This binder starts as an 89-residue minibinder made of helices: MRSLRDLVIDLAKAVLSGDDDKVEELEEELKNFEEKERRIALRIVYFVGDISEKLASKILSKFEKAEDLSDLYDILLEVANEISEEEEQ
Its target is a Tsi6 family immunity protein from Vandammella animalimorsus, possibly one domain of it: MIIEDLLTAIAKAKEMTEFRLNVNRNYGVYIHAKEQLENMQDAVAGKISIDGLVIDIGIMAVKELEASDPEYADALSLAAYLFKQWFSRMS

In silico complex, binder last:
Amino acid sequence: MIIEDLLTAIAKAKEMTEFRLNVNRNYGVYIHAKEQLENMQDAVAGKISIDGLVIDIGIMAVKELEASDPEYADALSLAAYLFKQWFSRMS
Amino acid sequence: MRSLRDLVIDLAKAVLSGDDDKVEELEEELKNFEEKERRIALRIVYFVGDISEKLASKILSKFEKAEDLSDLYDILLEVANEISEEEEQ
């Protein structure tokens, strides 16, 4: 099911983000990704509204991470994609 | 056997039309390609599925002129930069 895959993808991306934050706590890319992934998880759980929620970590992955951290870029891209697919079906 | 370029374009179209069975079928076909190529192909498809339908349609139109995976990715970068410019304004 798409929601199970979505929750798994969010969890994996969060884990990778936390690992990177432990190495570099002040890097804006990691802070930004953590905030959006938490918002995504909260939206799926029904804790916040999905209306007007903006998720741009997939765009960031293409622009900033492909060359330097392709595995992390993949994780962010998958999570953003699955979230958009889930969101589109809830609307 | 279709080319990687054609497969990515077809997969992106299936995503935008919401044809989940086709998406599954085409993702399986991607497994016939090298892991490095499959990774970039999925990145392109996920980006197209992640943005607005208006931008996705613009990208698909540009994809028709692309010759290979590298061209497809360059189109993504072009659009990603456009989105960032709108956010700055």

Both the complexes and the verdicts on binding below are computed, the verdicts being read from predicted interfaces, and nothing here is measured.

The site lies mostly on target helices and mixes greasy and charged patches. Ile59 and Val62 form a hydrophobic area, with Lys63 and Glu66 close by. Further along, Pro70, Ala73 and Asp74 lead to Ser77, Leu78, Ala80 and Tyr81, and Lys84, Gln85 and Arg89 add positive charge and polarity.

The starting binder meets this surface chiefly with its helices 3 and 5. On helix 3, Arg39 and Arg43 pair with target Glu66 and Asp74, Tyr46 lies against Ser77, Leu78 and Tyr81, and Phe47 covers Ile59 and Val62. On helix 5, Tyr73, Leu76 and Leu77 gather around Val62, and Ile83 reaches Ile59. Val15 on helix 1 touches Tyr81, and Asp20 on helix 2 forms a salt bridge with Arg89. This design is the first current lead.

Trial 1: Arg39Asn/Phe47Ile/Asp50Phe

Three replacements fall on binder helix 3. In the current lead, Arg39 forms salt bridges with target Glu66 and Asp74, Phe47 rests on Ile59 and Val62, and Asp50 sits against Ala80. The triple variant is expected to be a much weaker binder, and the lead stands. The modelled complex is too uncertain to give new contacts. Losing the positive charge that faces two acids is one plausible cause, but the three changes cannot be separated.

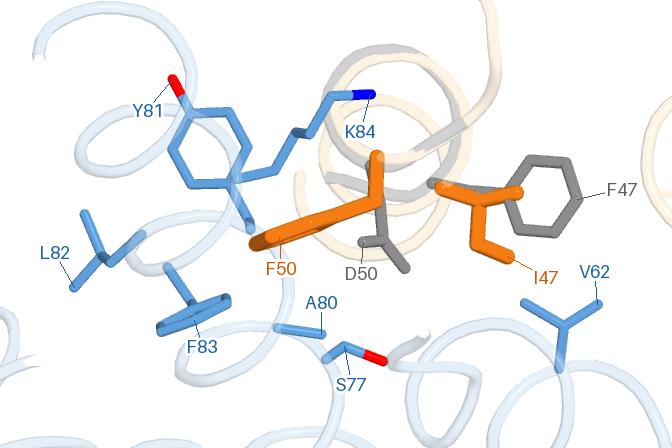
Phe47Ile and Asp50Phe on the binder, old side chains gray and new ones orange, near target residues Val62, Ala80 and Tyr81 in blue. Here and below, any dashes link polar atoms that lie close in one sampled model; the text follows the consensus of the predictions, so the two can differ.

Trial 2: Arg43Val

Arg43, in the middle of binder helix 3, is the busiest residue of the interface. It forms salt bridges with target Glu66 and Asp74, hydrogen-bonds to the backbone of Pro70 and to Ser77, and lies against Val62 and Ala73. With Val in its place, the design far underperforms the current lead in silico, so Arg43 stays. Again no trustworthy arrangement emerges to inspect. Val is shorter and uncharged, so it cannot replace the salt bridges, though whether that alone accounts for so large a drop is unclear.

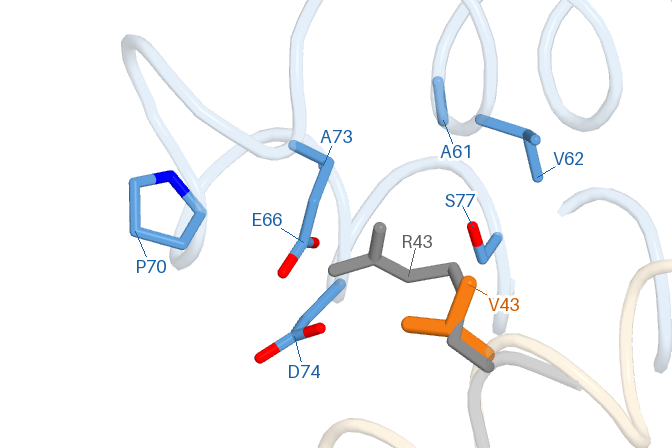
Arg43Val on the binder, near target residues Glu66, Pro70, Asp74 and Ser77.

Trial 3: Leu76Met

Leu76 lies on binder helix 5, against target Val62. The replacement keeps a hydrophobic side chain but makes it longer and more flexible. Predicted binding is stronger, and Met76 is carried forward in a new lead. Met76 still covers Val62. Around it, Tyr73 gains a hydrogen bond to Glu66 and Ala80 moves from Lys63 to Val62, while Arg43 and Leu77 lose their contact with Val62. A flexible, greasy side chain probably suits this hydrophobic spot, although the contacts shift in both directions.

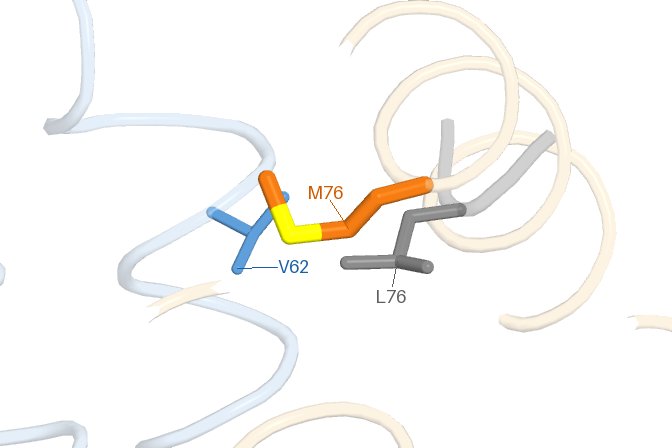
Leu76Met on the binder, against target Val62.

Trial 4: Glu27Ile/Ile51Asn/Asn81Ser

These replacements are scattered. Glu27 on helix 2 has no lasting contact with the target, and Asn81 on helix 5 only grazes Lys63. Ile51, in the loop after helix 3, does more: its side chain covers target Ile59 and its backbone hydrogen-bonds to Lys84. The combination is expected to hurt binding, and the lead is unchanged. Asn51 keeps only marginal contact with Ile59 and Lys84, and the neighbouring Asp50 loses its own backbone hydrogen bond to Lys84. A polar Asn is likely a poorer partner for Ile59 than Ile is, but the other two changes may contribute.

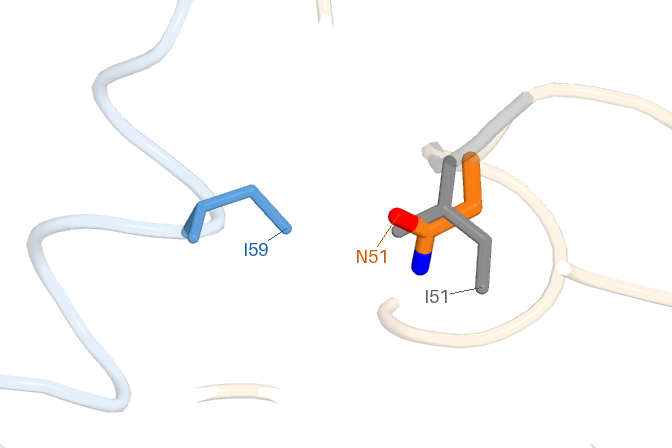
Ile51Asn on the binder, beside target Ile59.

Trial 5: Asp20Ile

Asp20, on binder helix 2, forms a salt bridge with target Arg89 at the edge of the site. Ile takes its place. The variant is expected to be a weaker binder than the current lead, and Asp20 is kept. Ile20 hardly meets Arg89, and Asp50 no longer touches Ala80, although Gly49 gains a backbone hydrogen bond to Lys84. The simplest inference is that an uncharged side chain cannot pair with Arg89.

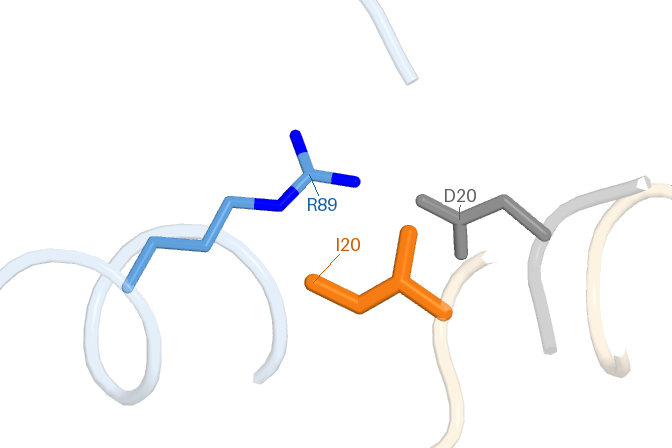
Asp20Ile on the binder, facing target Arg89.

Trial 6: Asp50Ser

Asp50 sits near the end of binder helix 3, where it lies against target Ala80 and its backbone hydrogen-bonds to Lys84. Ser is smaller and carries no charge. This replacement is expected to help, and Ser50 joins Met76 in the new lead. Ser50 stays against Ala80, but the backbone hydrogen bonds from positions 50 and 51 to Lys84 both disappear. The gain therefore does not come from added contacts. A neutral side chain may simply be easier to place beside a nonpolar Ala than a charged one.

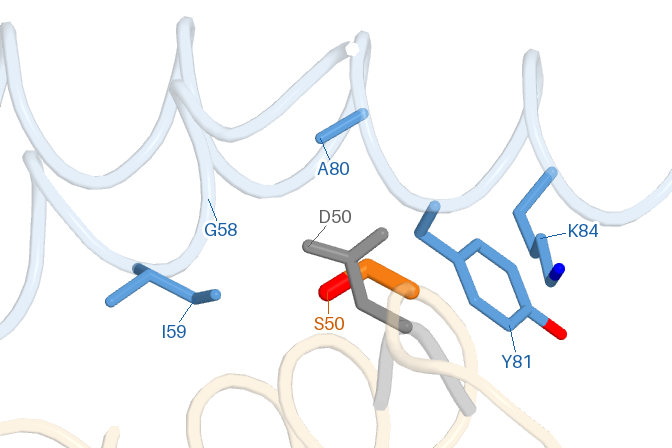
Asp50Ser on the binder, near target residues Ala80, Tyr81 and Lys84.

Trial 7: Arg39Ala/Tyr73Phe/Leu77Asp

Arg39 now forms a salt bridge with target Asp74 alone. Tyr73, on helix 5, lies against Glu66 and hydrogen-bonds to it, while Leu77, one turn along, is only lightly in contact with Val62. In silico, the triple variant underperforms the current lead, which remains in place. Ala39 reaches nothing on the target, Phe73 still lies against Glu66 but without the hydrogen bond, and Asp77 is no closer to Val62 than Leu was. The loss of polar partners for Asp74 and Glu66 is a reasonable explanation, though the trial does not show which change matters most.

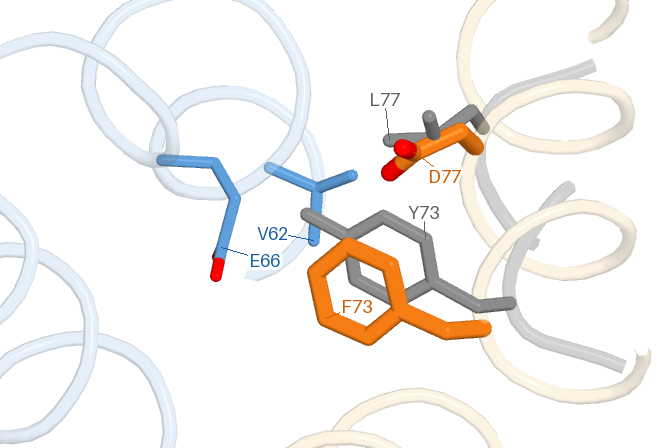
Tyr73Phe and Leu77Asp on the binder, near target residues Val62 and Glu66.

Trial 8: Tyr73Arg

The same Tyr73, with its contact and hydrogen bond to target Glu66, is now replaced alone, by a positively charged residue. Predicted binding is about level with the current lead, so Tyr73 stays for now. Arg73 lies against Glu66 and forms a salt bridge with it, and Leu77 gains contact with Val62 and Glu66. Against that, binder Glu87 comes close to target Asp56, a pairing of like charges. One favorable charge pair seems to replace a hydrogen bond without a clear net gain.

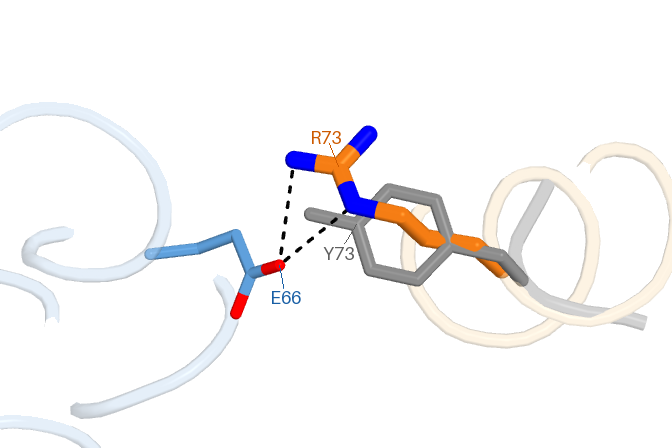
Tyr73Arg on the binder, facing target Glu66.

Trial 9: Tyr46Asn/Ser50Thr/Ala80Lys

Tyr46, on helix 3, spreads over target Ser77, Leu78 and Tyr81. Ser50 lies against the target's Ala80, and the binder's own Ala80, on helix 5, against Val62. With all three replaced, predicted binding is far weaker and nothing is carried forward. The model offers no dependable view of the new side chains. Swapping a large aromatic residue for a small polar one probably costs much of the contact around Tyr81, but the other two changes could share the blame.

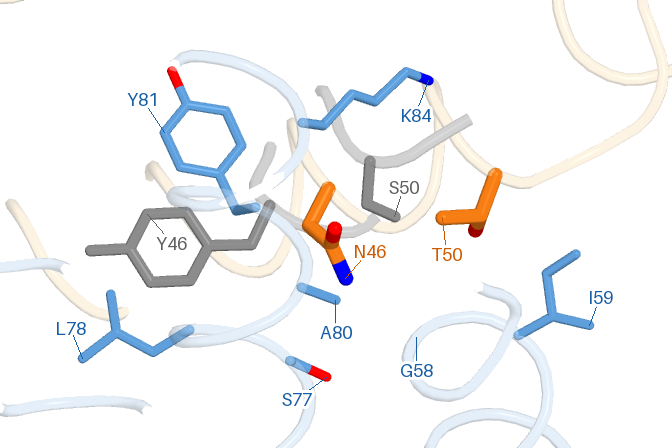
Tyr46Asn and Ser50Thr on the binder, near target residues Ser77, Leu78, Ala80 and Tyr81.

Trial 10: Glu53Asp/Tyr73Arg/Glu88Ala

Tyr73Arg returns with two companions. Glu53, on helix 4, has no steady contact with the target, and Glu88, near the end of helix 5, just brushes Ile59. Tyr73 has the Glu66 contacts already described. This combination outperforms the current lead in silico, and all three replacements are carried forward. Asp53 forms a salt bridge with Lys84, Arg73 pairs with Glu66, and Ala88 touches nothing. Ile51 regains its backbone hydrogen bond to Lys84, while Arg43 gives up its side-by-side contact with Asp74. Since Tyr73Arg alone made no clear difference against this same lead, the gain seems to need one or both companions. The new charge pair at Lys84 is a candidate, not a proven cause.

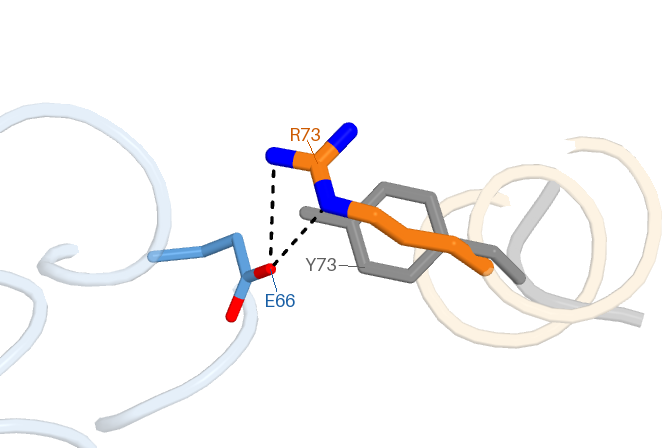
Tyr73Arg on the binder, facing target Glu66.

Trial 11: Ser61Glu

Ser61 is on binder helix 4, away from the target. Glu brings a negative charge to the same place. The variant is predicted to bind about as well as the current lead, which is kept. Glu61 finds no partner on the target either, which fits the lack of effect.

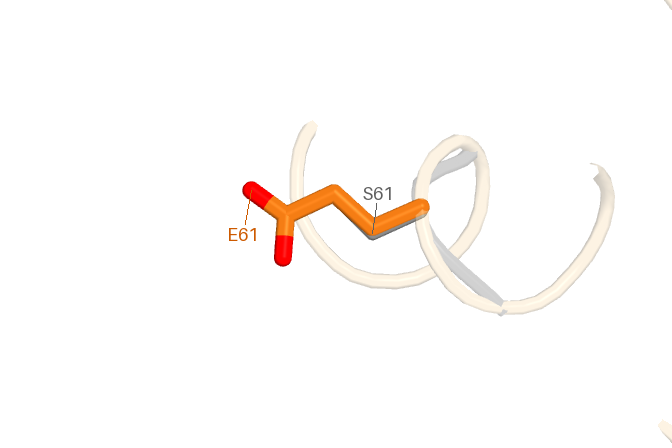
Ser61Glu on the binder, with no target residue close enough to be drawn.

Trial 12: Arg43His/Ser50Lys/Ser84Glu

In the current lead, Arg43 forms salt bridges with target Glu66 and Asp74, hydrogen-bonds to the backbone of Pro70 and touches Ala73. Ser50 lies against Ala80, and Ser84, on helix 5, against Lys63. Changing all three is expected to hurt badly, and the lead is retained. No reliable placement of the new residues is predicted. A bulky, charged Lys in place of small Ser50 may fit poorly beside Ala80, but the trial cannot tell this apart from the loss of Arg43.

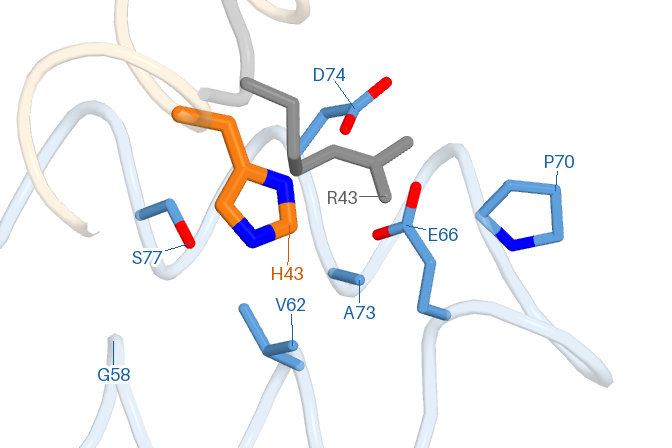
Arg43His on the binder, near target residues Glu66, Pro70, Asp74 and Ser77.

Trial 13: Val15Ser

Val15, on binder helix 1, rests against target Tyr81. Ser is similar in size but polar. In silico the variant draws level with the current lead, and Val15 is retained. Ser15 keeps the contact and adds a hydrogen bond to Tyr81, while Gly49 loses its backbone hydrogen bond to Gln85. Tyr81 has both an aromatic ring and a hydroxyl group, so it can plausibly accept either kind of neighbour.

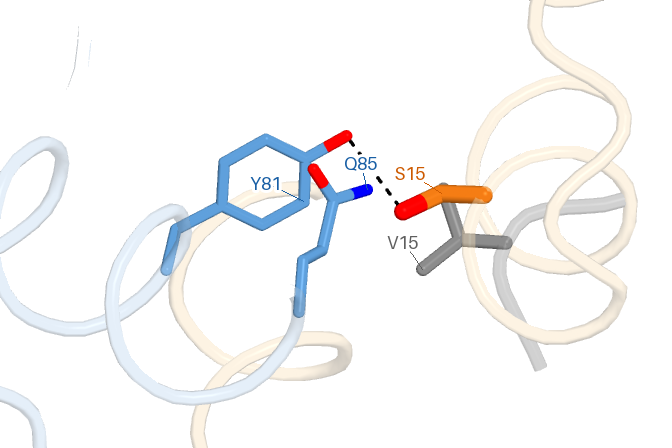
Val15Ser on the binder, near target residues Tyr81 and Gln85.

Trial 14: Ser84Glu

Ser84 lies against target Lys63, and here it alone becomes Glu. No clear change in predicted binding follows, and Ser84 stays. Glu84 keeps the contact and forms a salt bridge with Lys63, but it also comes close to target Glu64, which has the same charge. Attraction and repulsion may roughly cancel.

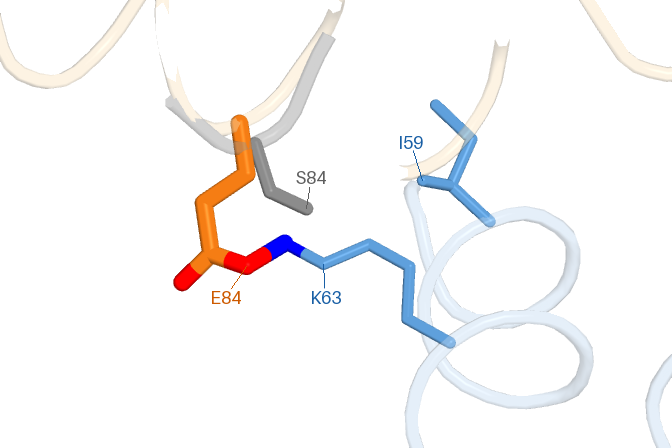
Ser84Glu on the binder, near target residues Ile59 and Lys63.

Trial 15: Glu27Tyr

Glu27, on binder helix 2, has no steady contact with the target. Its replacement is larger and aromatic. The two designs are expected to bind about equally well, so Glu27 remains. Tyr27 does reach the target, with a hydrogen bond to Tyr81. Why this added contact brings no predicted benefit is not evident from the model.

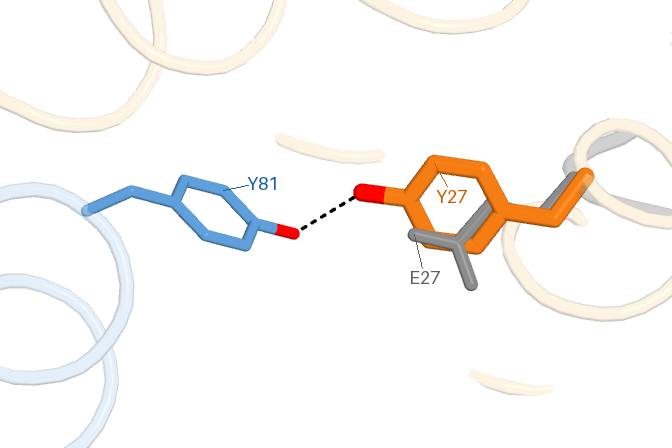
Glu27Tyr on the binder, near target Tyr81.

Trial 16: Arg43Ile

Arg43 still has its salt bridges to target Glu66 and Asp74, its hydrogen bond to the backbone of Pro70 and its contact with Ala73. Ile, like Val, can make none of the charged contacts. Even so, predicted binding is roughly unchanged, and Arg43 is kept in the lead. Ile43 settles against Glu66, Ala73 and Ser77, while Arg73 and Leu77 no longer lie against Glu66. Hydrophobic contact may partly make up for the lost charge pairs. Arg43Val fared far worse in the starting design, but the surroundings differ as well as the side chain, so the contrast has no certain explanation.

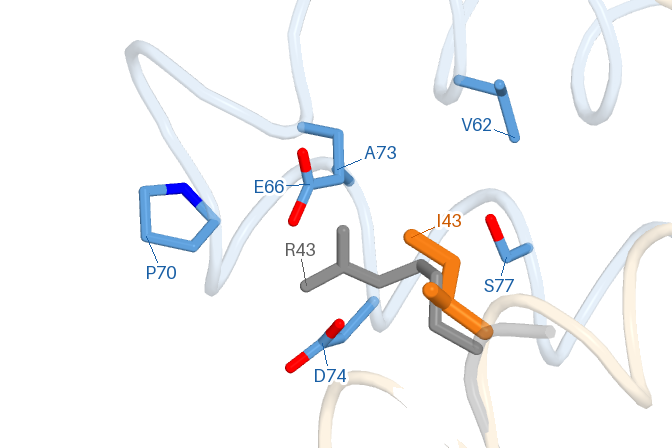
Arg43Ile on the binder, near target residues Glu66, Ala73, Asp74 and Ser77.

Trial 17: Val23Ala/Arg43Glu/Tyr46Lys

Val23, on helix 2, makes slight contact with target Tyr81. Arg43 pairs with Glu66 and Asp74, and Tyr46 covers Ser77, Leu78 and Tyr81. The triple variant is expected to be a far weaker binder, and none of it is kept. Glu43 now lies beside Glu66, like charge against like. Lys46 holds Tyr46's contacts and gains a salt bridge with Asp74, but Arg39 loses its own. Repulsion at Glu66 is the likeliest single problem, though the changes were made together.

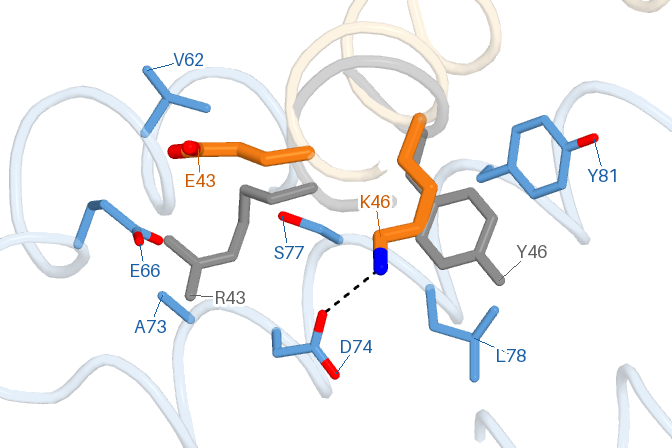
Arg43Glu and Tyr46Lys on the binder, near target residues Glu66, Asp74, Leu78 and Tyr81.

The best design and what the target wants

The lead set in trial 10 is the best overall, and its predicted binding is far stronger than the starting design's. It differs by Asp50Ser, Glu53Asp, Tyr73Arg, Leu76Met and Glu88Ala: MRSLRDLVIDLAKAVLSGDDDKVEELEEELKNFEEKERRIALRIVYFVGSISDKLASKILSKFEKAEDLSDLRDIMLEVANEISEEEAQ

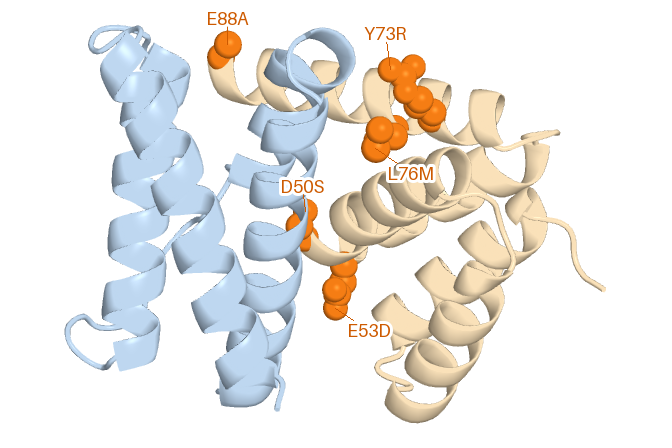
The whole complex, target pale blue and binder pale orange, with the side chains that differ from the start shown as orange spheres.

The predictions favor a binder that matches each patch of this target in kind. Against Ile59 and Val62 they favor hydrophobic side chains: Met at 76, with Phe47, Ile51 and Leu77 around it, although those three were only ever replaced alongside other residues. Tyr46 gives broad aromatic cover over Ser77, Leu78 and Tyr81, and both combinations that removed it did far worse.

The target's acids, Glu66 and Asp74, call for positive or hydrogen-bonding partners. Arg39 and Arg43 fill this role, and position 73 accepts Tyr or Arg about equally when changed alone. Arg43 is not strictly essential, since Ile held level in the later lead, but Val failed in the starting design, and Glu there, in company, went with a large loss. At the basic end, Asp20 is worth keeping for Arg89, and Asp53 may help through Lys84.

Beside the target's Ala80, position 50 favors small, neutral Ser over Asp, and the combinations that put Phe, Thr or Lys there all did far worse, for reasons not isolated. Positions 15, 27, 61 and 84 tolerate the single changes tried, so they offer freedom more than gain. The main things to avoid are negative charge facing Glu66, loss of the charge pair at Arg89, and the assumption that an extra modelled contact must mean stronger binding.